# Shaping a nanobody against a Flavobacterium integrase-like domain

The surface our nanobody covered was the face of a helix, the loop after it, and a second patch further along the chain. It belonged to an integrase SAM-like N-terminal domain-containing protein from Flavobacterium. Every structure and outcome here was predicted by computer, and none was tested at the bench.

The target, possibly one domain of that protein: MENARTQGIQRNKLLRYRAVLETYLFYKTDDIPFTVVWRKYVYPKHFISKGTLYNIINTPINKQLKEIDNQISLFD

The starting nanobody: QVQLVESGGGLVQAGGSLRLSCAASGFTFDILFAHWYRQAPGKEREWVAAILIETGETHYADSVKGRFTISRDNAKNTVYLQMNSLKPEDTAVYYCNVGVFSSLTEDYFYWGQGTQVTVSA

Co-folded model of the target and the binder:
């Protein structure tokens, strides 16, 4: 029960990270610096710090979601 | 499997027009957005245009604003780049790039093989 709740919280966080990453990847072209993308597009929409965005783009989101879903499958 | 098939490139005189297509197939997840990039020989890849698939919101590089139009046809899973008033400087291989999220990989982008556009003086 504690592990299932903790996994649910982590899963929801990772899904929020995907939403932020979608915004970032759409606007981050070769011609636009990271800080400009954050200031103009990411911060006004998602209200996260530049440091948090940096952590999100370096998070292996899909791998971590797969690990959570595999653990859920083992208990089903 | 997943395929992006670009078409519509060719040889055209300066001032002419071309319409590029990027047809997507085999995607099990929704395509979230598309970009067009181009690369001329000996140069770094250059972003050209972007479209959000859900809303139709578009963005363009300054070098192509007012001449190029990106659009989509969701029924055909196809993205277009209408290129008008072409200049020799637009000569490049044009690449379609789509953004997706998949639970299977950290590969958020898929690329087409490119289509050559050559603009003669």
């Amino acid at each position: 029960m504690e592990n299932a709740r903790t996994q649910g919280i982590q899963r929801n966080k990772l899904l929020r990270y995907r939403a932020v990453l979608e915004t970032y990847l759409f606007y981050k072209t070769d011609d636009i610096p990271f800080t400009v993308v954050w200031r103009k597009y990411v911060y006004p929409k998602h209200f996260i710090s530049k440091g948090t965005l940096y952590n999100i783009i370096n998070t292996p989101i899909n791998k971590q979601l797969k690990e959570i879903d595999n653990q859920i499958s083992l208990f089903d | 499997q997943v395929q992006l098939v670009e078409s519509g490139g060719g040889l055209v005189q300066a001032g002419g027009s071309l319409r590029l297509s990027c047809a997507a197939s085999g995607f099990t997840f929704d395509i979230l957005f598309a970009h067009w990039y181009r690369q001329a020989p000996g140069k770094e890849r250059e972003w050209v245009a972007a479209i959000l698939i859900e809303t139709g919101e578009t963005h363009y590089a300054d070098s192509v604003k007012g001449r190029f139009t990106i659009s989509r046809d969701n029924a055909k899973n196809t993205v277009y780049l209408q290129m008008n008033s072409l200049k020799p400087e637009d000569t490049a291989v044009y690449y379609c790039n789509v953004g997706v999220f998949s639970s299977l990989t950290e590969d958020y982008f898929y690329w087409g093989q490119g289509t050559q556009v050559t603009v003669s003086a």

Numbering runs sequentially along each chain, with no antibody scheme. At the outset, the binder's CDR1 and CDR2 gathered around target F26, and its framework met target T29 and D30. CDR3 reached from target R18, L21 and L25 across to the patch around N62. Each variant was built on the best design so far, the incumbent.

## 1. Positions 52 and 102

We began with L to R at position 52, in CDR2, and S to D at position 102, in CDR3. The predicted interface was likely better than the starting one. Like the leucine, R52 lay against target F26, but it added a salt bridge to target E22, despite the like charge of target K45 nearby. Position 102 lost its backbone hydrogen bond to target N62. The salt bridge was the plausible gain, and both swaps were carried forward.

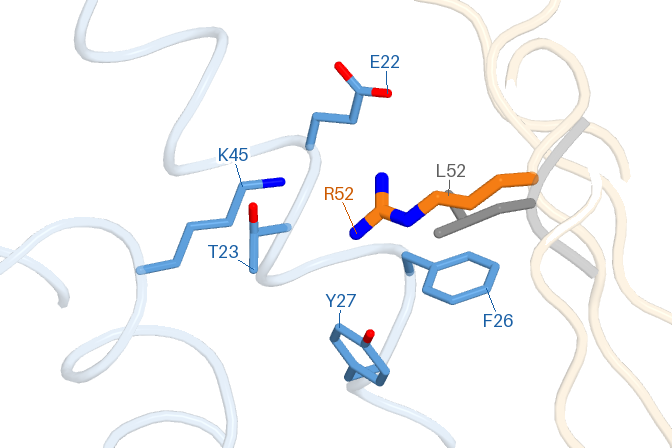
L to R at position 52 near target E22, F26 and K45, with the old side chain gray, the new one orange and target residues blue. The close-ups each come from a single predicted structure, whose polar contacts are dashed; the discussion ignores those that don't recur across predictions.

## 2. Positions 32 and 33

When L to V at position 32 and F to G at position 33 entered CDR1, predicted binding was greatly weakened, and no reliable complex emerged. Binder L32 had touched target E22, while F33 had spanned target E22, L25 and F26. Glycine removed that whole ring, making it the stronger suspect.

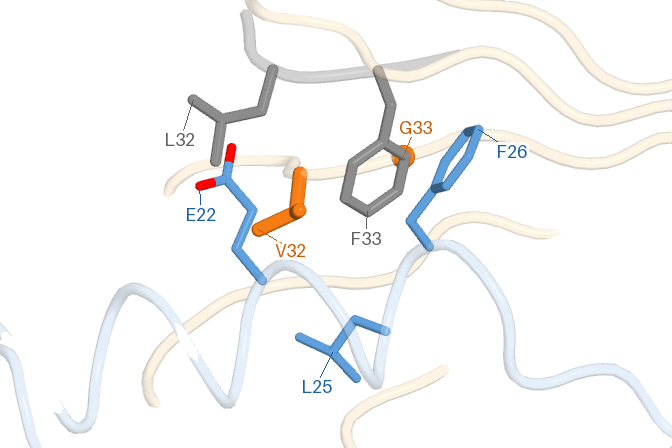
L to V at position 32 and F to G at position 33, with target E22, L25 and F26.

## 3. Positions 101 and 103

With F to L at position 101 and S to W at position 103, both in CDR3, the nanobody ended up a weaker predicted binder. The phenylalanine had covered target R18 and L21, whereas the leucine reached only R18. The tryptophan merely grazed target R18 and N62, and binder E106 stopped packing against N62. The added bulk may have unsettled the loop.

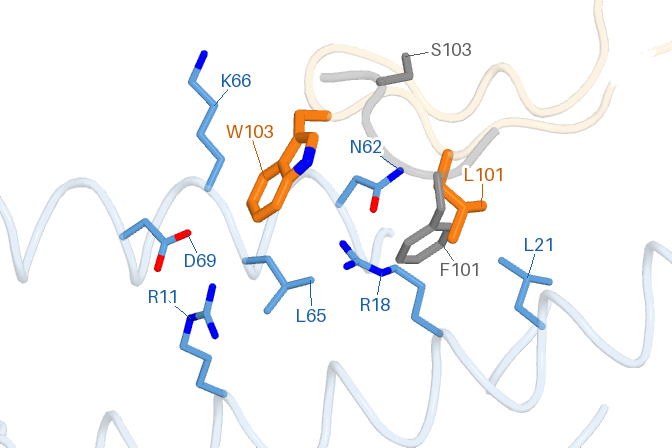
F to L at position 101 and S to W at position 103, with target R18, L21 and N62.

## 4. Positions 33 and 99

With F to G at position 33 and G to P at position 99, predicted binding fell sharply, leaving no trustworthy pose. Binder G99 had made no steady contact, though proline could have strained the base of CDR3. Removing the F33 ring from target E22, L25 and F26 had now twice accompanied a collapse.

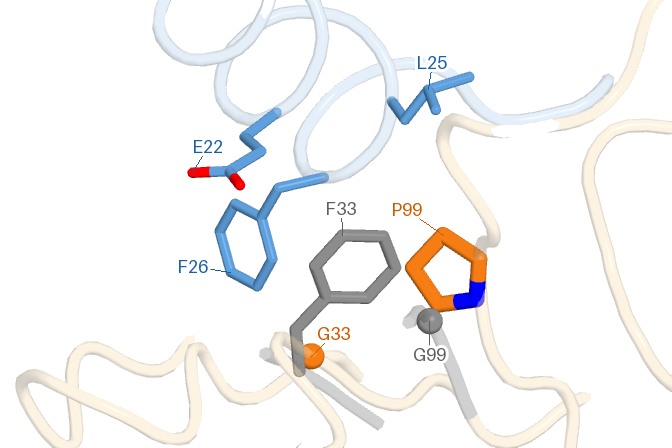
F to G at position 33 and G to P at position 99, with target E22, L25 and F26.

## 5. Positions 51 and 106

Combining I to L at position 51 with E to W at position 106 destabilized the modelled complex. Either residue at 51 only brushed target F26. Binder E106, however, had hydrogen-bonded to the backbone of target I61, N62 and K63. Tryptophan rested on target N58 and P60 without those bonds, and binder T105 lost its own to N62. That probably outweighed a new hydrogen bond from binder R52 to target T23.

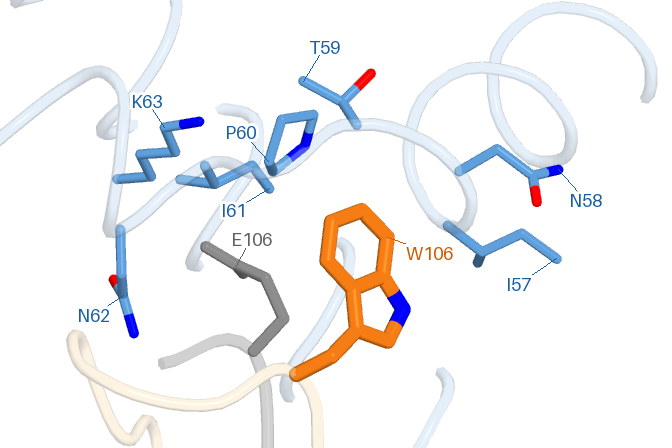
E to W at position 106, with target N58 and P60 through K63.

## 6. Positions 51 and 52

With I to V at position 51 and R to E at position 52, the predicted interface was far worse than the incumbent's, and its placement uncertain. The isoleucine had offered little contact, but the arginine had paired with target E22. Reversing that charge would put two acids together, the likelier cause.

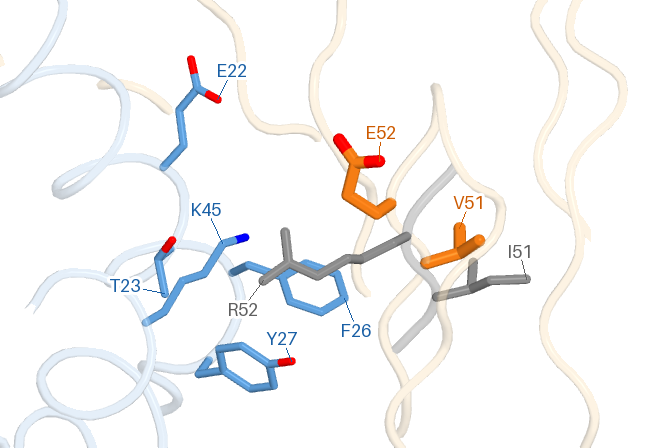
I to V at position 51 and R to E at position 52, with target E22, F26 and K45.

## 7. Positions 101 and 103

Introducing F to Y at position 101 and S to K at position 103 weakened predicted binding. Tyrosine kept the contact with target R18 but lost L21, perhaps because its hydroxyl suited that greasy spot poorly. Where serine had skimmed target N62, lysine formed a salt bridge with target D69, but also approached the positive R11.

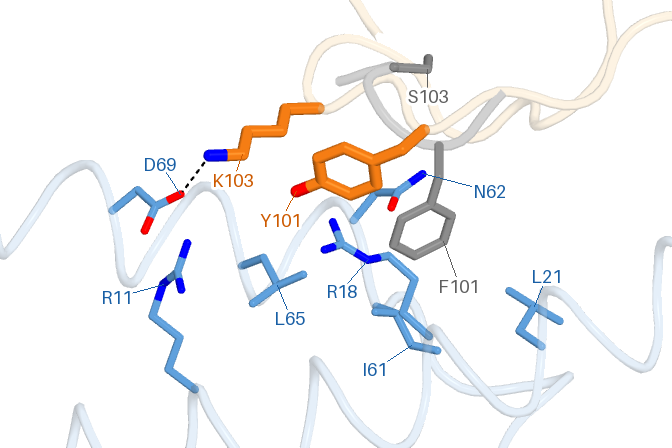
F to Y at position 101 and S to K at position 103, with target R11, R18, L21 and D69.

## 8. Positions 102 and 109

Swapping D to G at position 102 and F to Y at position 109 left a weaker binder in the prediction. The tyrosine stayed on target L25 and added a hydrogen bond to its backbone, while binder Y37 gained contact with target D30. The aspartate had held nothing steadily, and glycine hardly met target N62. These contacts did not explain the decline.

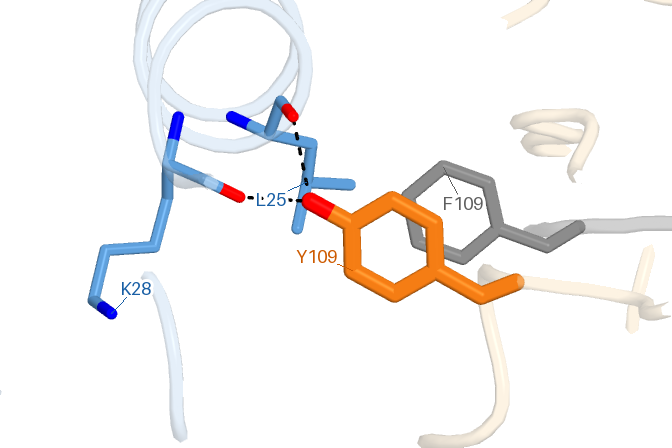
F to Y at position 109, with target L25 and K28.

## 9. Positions 51 and 104

With I to T at position 51 and L to M at position 104, predicted binding stayed about level. Threonine brushed target F26 just as isoleucine had, and methionine loosened the leucine's contact with target K66. Neither contact seemed to carry much weight, and the incumbent stayed.

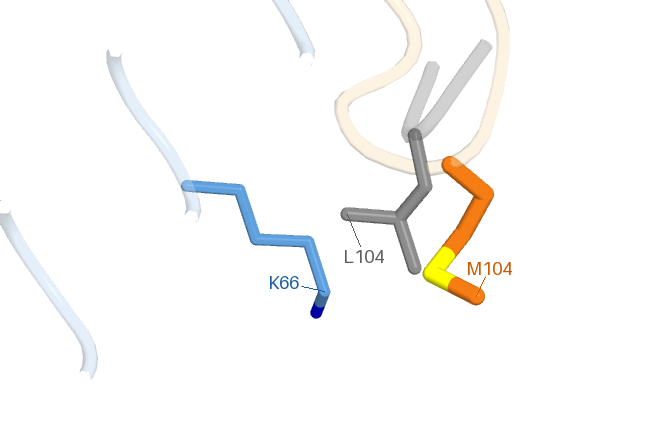
L to M at position 104, with target K66.

## 10. Positions 101 and 108

Pairing F to K at position 101 with Y to L at position 108 severely destabilized the modelled complex, which had no dependable arrangement. The binder's two rings had together covered target R18, L21 and L25. Lysine would bring positive charge beside R18, and leucine would offer less surface. Either could have been responsible.

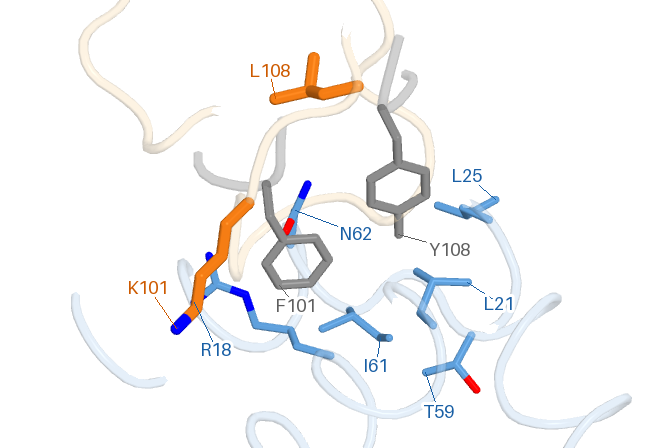
F to K at position 101 and Y to L at position 108, laid onto the incumbent's pose near target R18, L21 and L25.

## 11. Positions 59 and 101

For H to Y at position 59 and F to V at position 101, the predicted interface was much worse, with no convincing pose. Binder H59 had sat against target F26 and Y27, where tyrosine might have been too large. Valine might equally have been too short to span target R18 and L21.

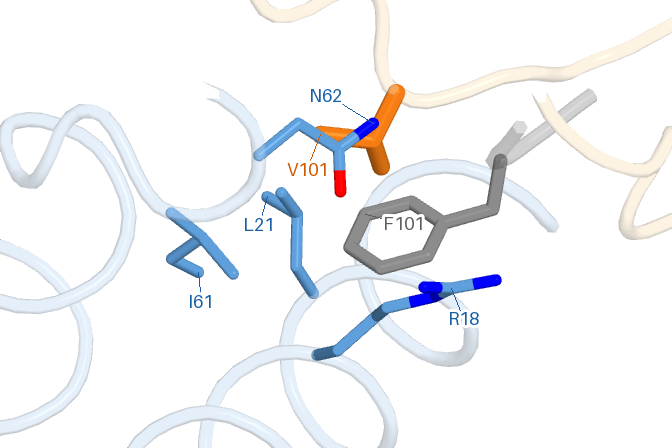
F to V at position 101, with target R18 and L21.

## 12. Positions 101 and 104

When F to L at position 101 came with L to D at position 104, predicted binding improved. This time the leucine covered target R18, L21 and E22, and its backbone hydrogen-bonded to target N62. Position 104 let go of target K66, while binder D102 gained a salt bridge to target R18. The loop had apparently resettled, and the contrast with variant 3 suggested that leucine's fit depended on its neighbours. This became the incumbent.

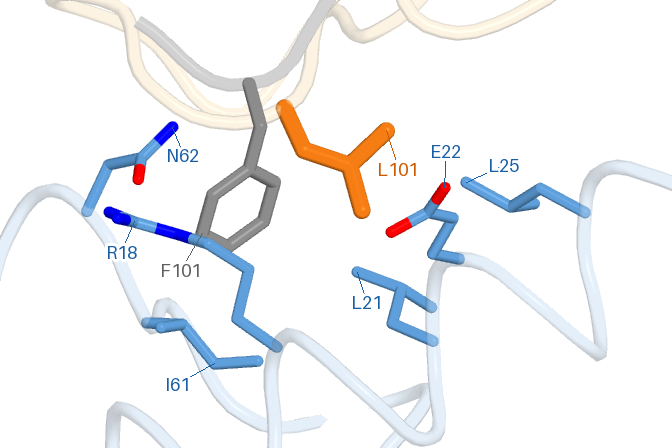
F to L at position 101, with target R18, L21, E22 and N62.

## 13. Positions 103 and 109

Given S to W at position 103 and F to Y at position 109, the nanobody became a far weaker predicted binder. Tryptophan found target L65, K66 and D69, and tyrosine again bonded to the backbone of target L25. But binder F33 and L101 both lost target E22, and the backbone bond to target N62 passed from L101 to D102. New contacts at the edge seemed to cost better ones at the centre.

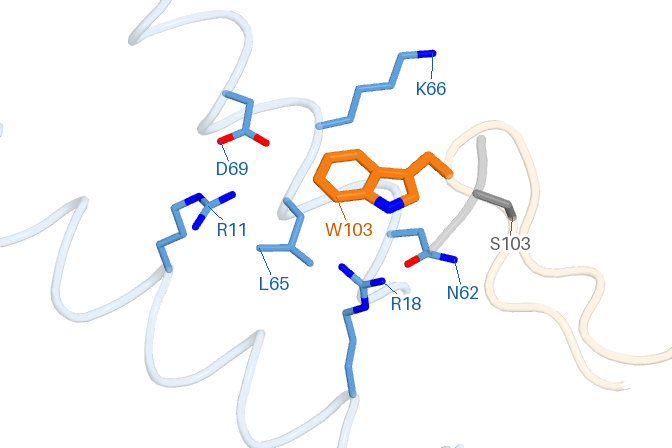
S to W at position 103, with target L65, K66 and D69.

## 14. Positions 103 and 106

With S to W at position 103 and E to D at position 106, predicted binding dropped steeply. Aspartate preserved the glutamate's hydrogen bonds, and tryptophan only skimmed target N62. Meanwhile binder L101 lost target L21, and D102 stopped packing on target R18. All three variants with W103 had fared poorly, suggesting that it disturbed the loop.

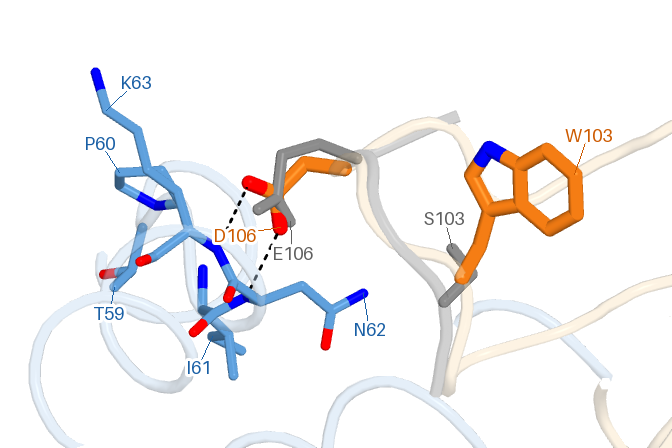
S to W at position 103 and E to D at position 106, with target P60 through K63.

## 15. Positions 32 and 106

Together, L to V at position 32 and E to D at position 106 stabilized the modelled complex, and both were kept. Valine still touched target E22, and aspartate still bonded to the backbone of target I61, N62 and K63. Shorter side chains may have made the same contacts with less flexibility to lose, but the contacts themselves gave no explanation. The result also pointed to G33 and W103 as the trouble in variants 2 and 14.

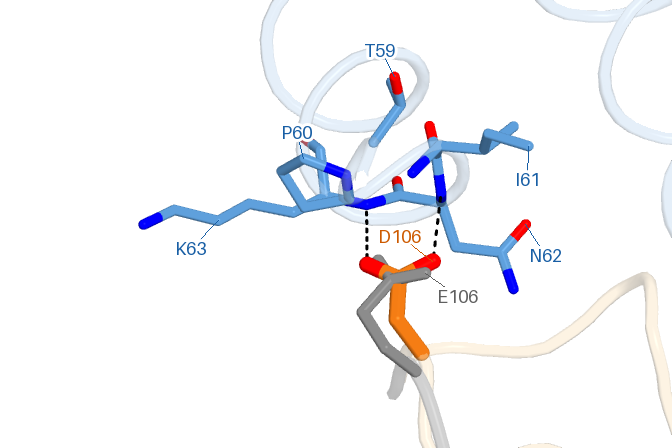
E to D at position 106, with target I61, N62 and K63.

## 16. Positions 50 and 109

With A to G at position 50 and F to Y at position 109, the predicted interface was likely on a par with the incumbent's, which stayed. Losing the methyl group thinned the contact with target F26, while tyrosine once more hydrogen-bonded to the backbone of target L25. The effects may have cancelled, or both been small.

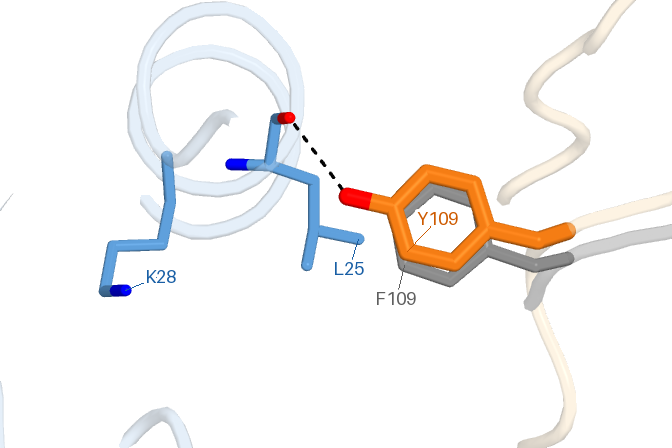
F to Y at position 109, with target L25 and K28.

## 17. Positions 54 and 99

When E to K at position 54 and G to V at position 99 were introduced, predicted binding weakened greatly. Neither residue at 54 held the target steadily. Valine gained a contact with target L25 that glycine had lacked, but binder V32 lost target E22. Crowding at the base of CDR3 may have shifted the binder, though the charge reversal could also have mattered.

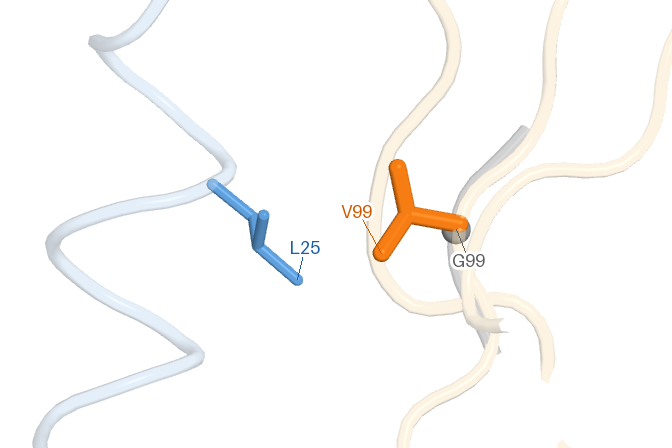
G to V at position 99, with target L25.

## 18. Positions 57 and 59

Swapping E to F at position 57 and H to W at position 59 gave a much weaker predicted binder with no credible pose. Binder E57 had hydrogen-bonded to target Y27, and H59 had leaned against the same ring. Phenylalanine could not keep that bond, and two bulky aromatics probably overfilled the space.

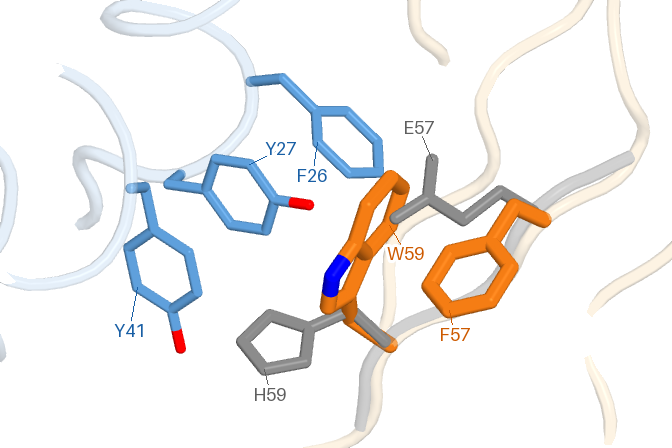
E to F at position 57 and H to W at position 59, laid onto the incumbent's pose near target F26, Y27 and Y41.

## What this target wants

The best design was variant 15, carrying V32, R52, L101, D102, D104 and D106. Its predicted interface was confident and far better than the starting one.

Its sequence: QVQLVESGGGLVQAGGSLRLSCAASGFTFDIVFAHWYRQAPGKEREWVAAIRIETGETHYADSVKGRFTISRDNAKNTVYLQMNSLKPEDTAVYYCNVGVLDSDTDDYFYWGQGTQVTVSA

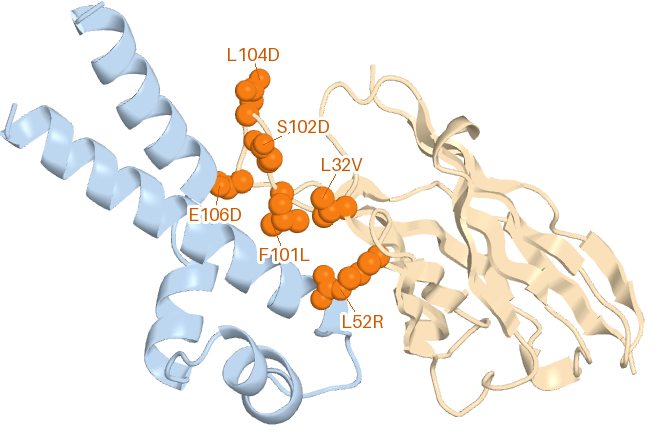
The final complex, with the target pale blue, the binder pale orange and side chains that differ from the start as orange spheres.

Since swaps came in pairs, individual credit remained an inference. The predictions favored hydrophobic cover over target L21, L25 and F26, supplied by rings at binder positions 33, 108 and 109 and a leucine at 101. Around that core they favored complementary charges: binder R52 against target E22, D102 against target R18, and the untouched framework R45 against target D30. A short acid at binder 106 suited the backbone of target I61 through K63. Binder H35 bonded to the backbone of target F26, and E57 and H59 held target Y27.

The predictions disfavored glycine at binder position 33, an acid at 52, lysine or valine at 101, and larger residues at 59, 99, 103 and 106. Extra contacts at the rim were no guarantee of progress, and the favored designs were those that kept their hold on the central helix and on the backbone around target N62.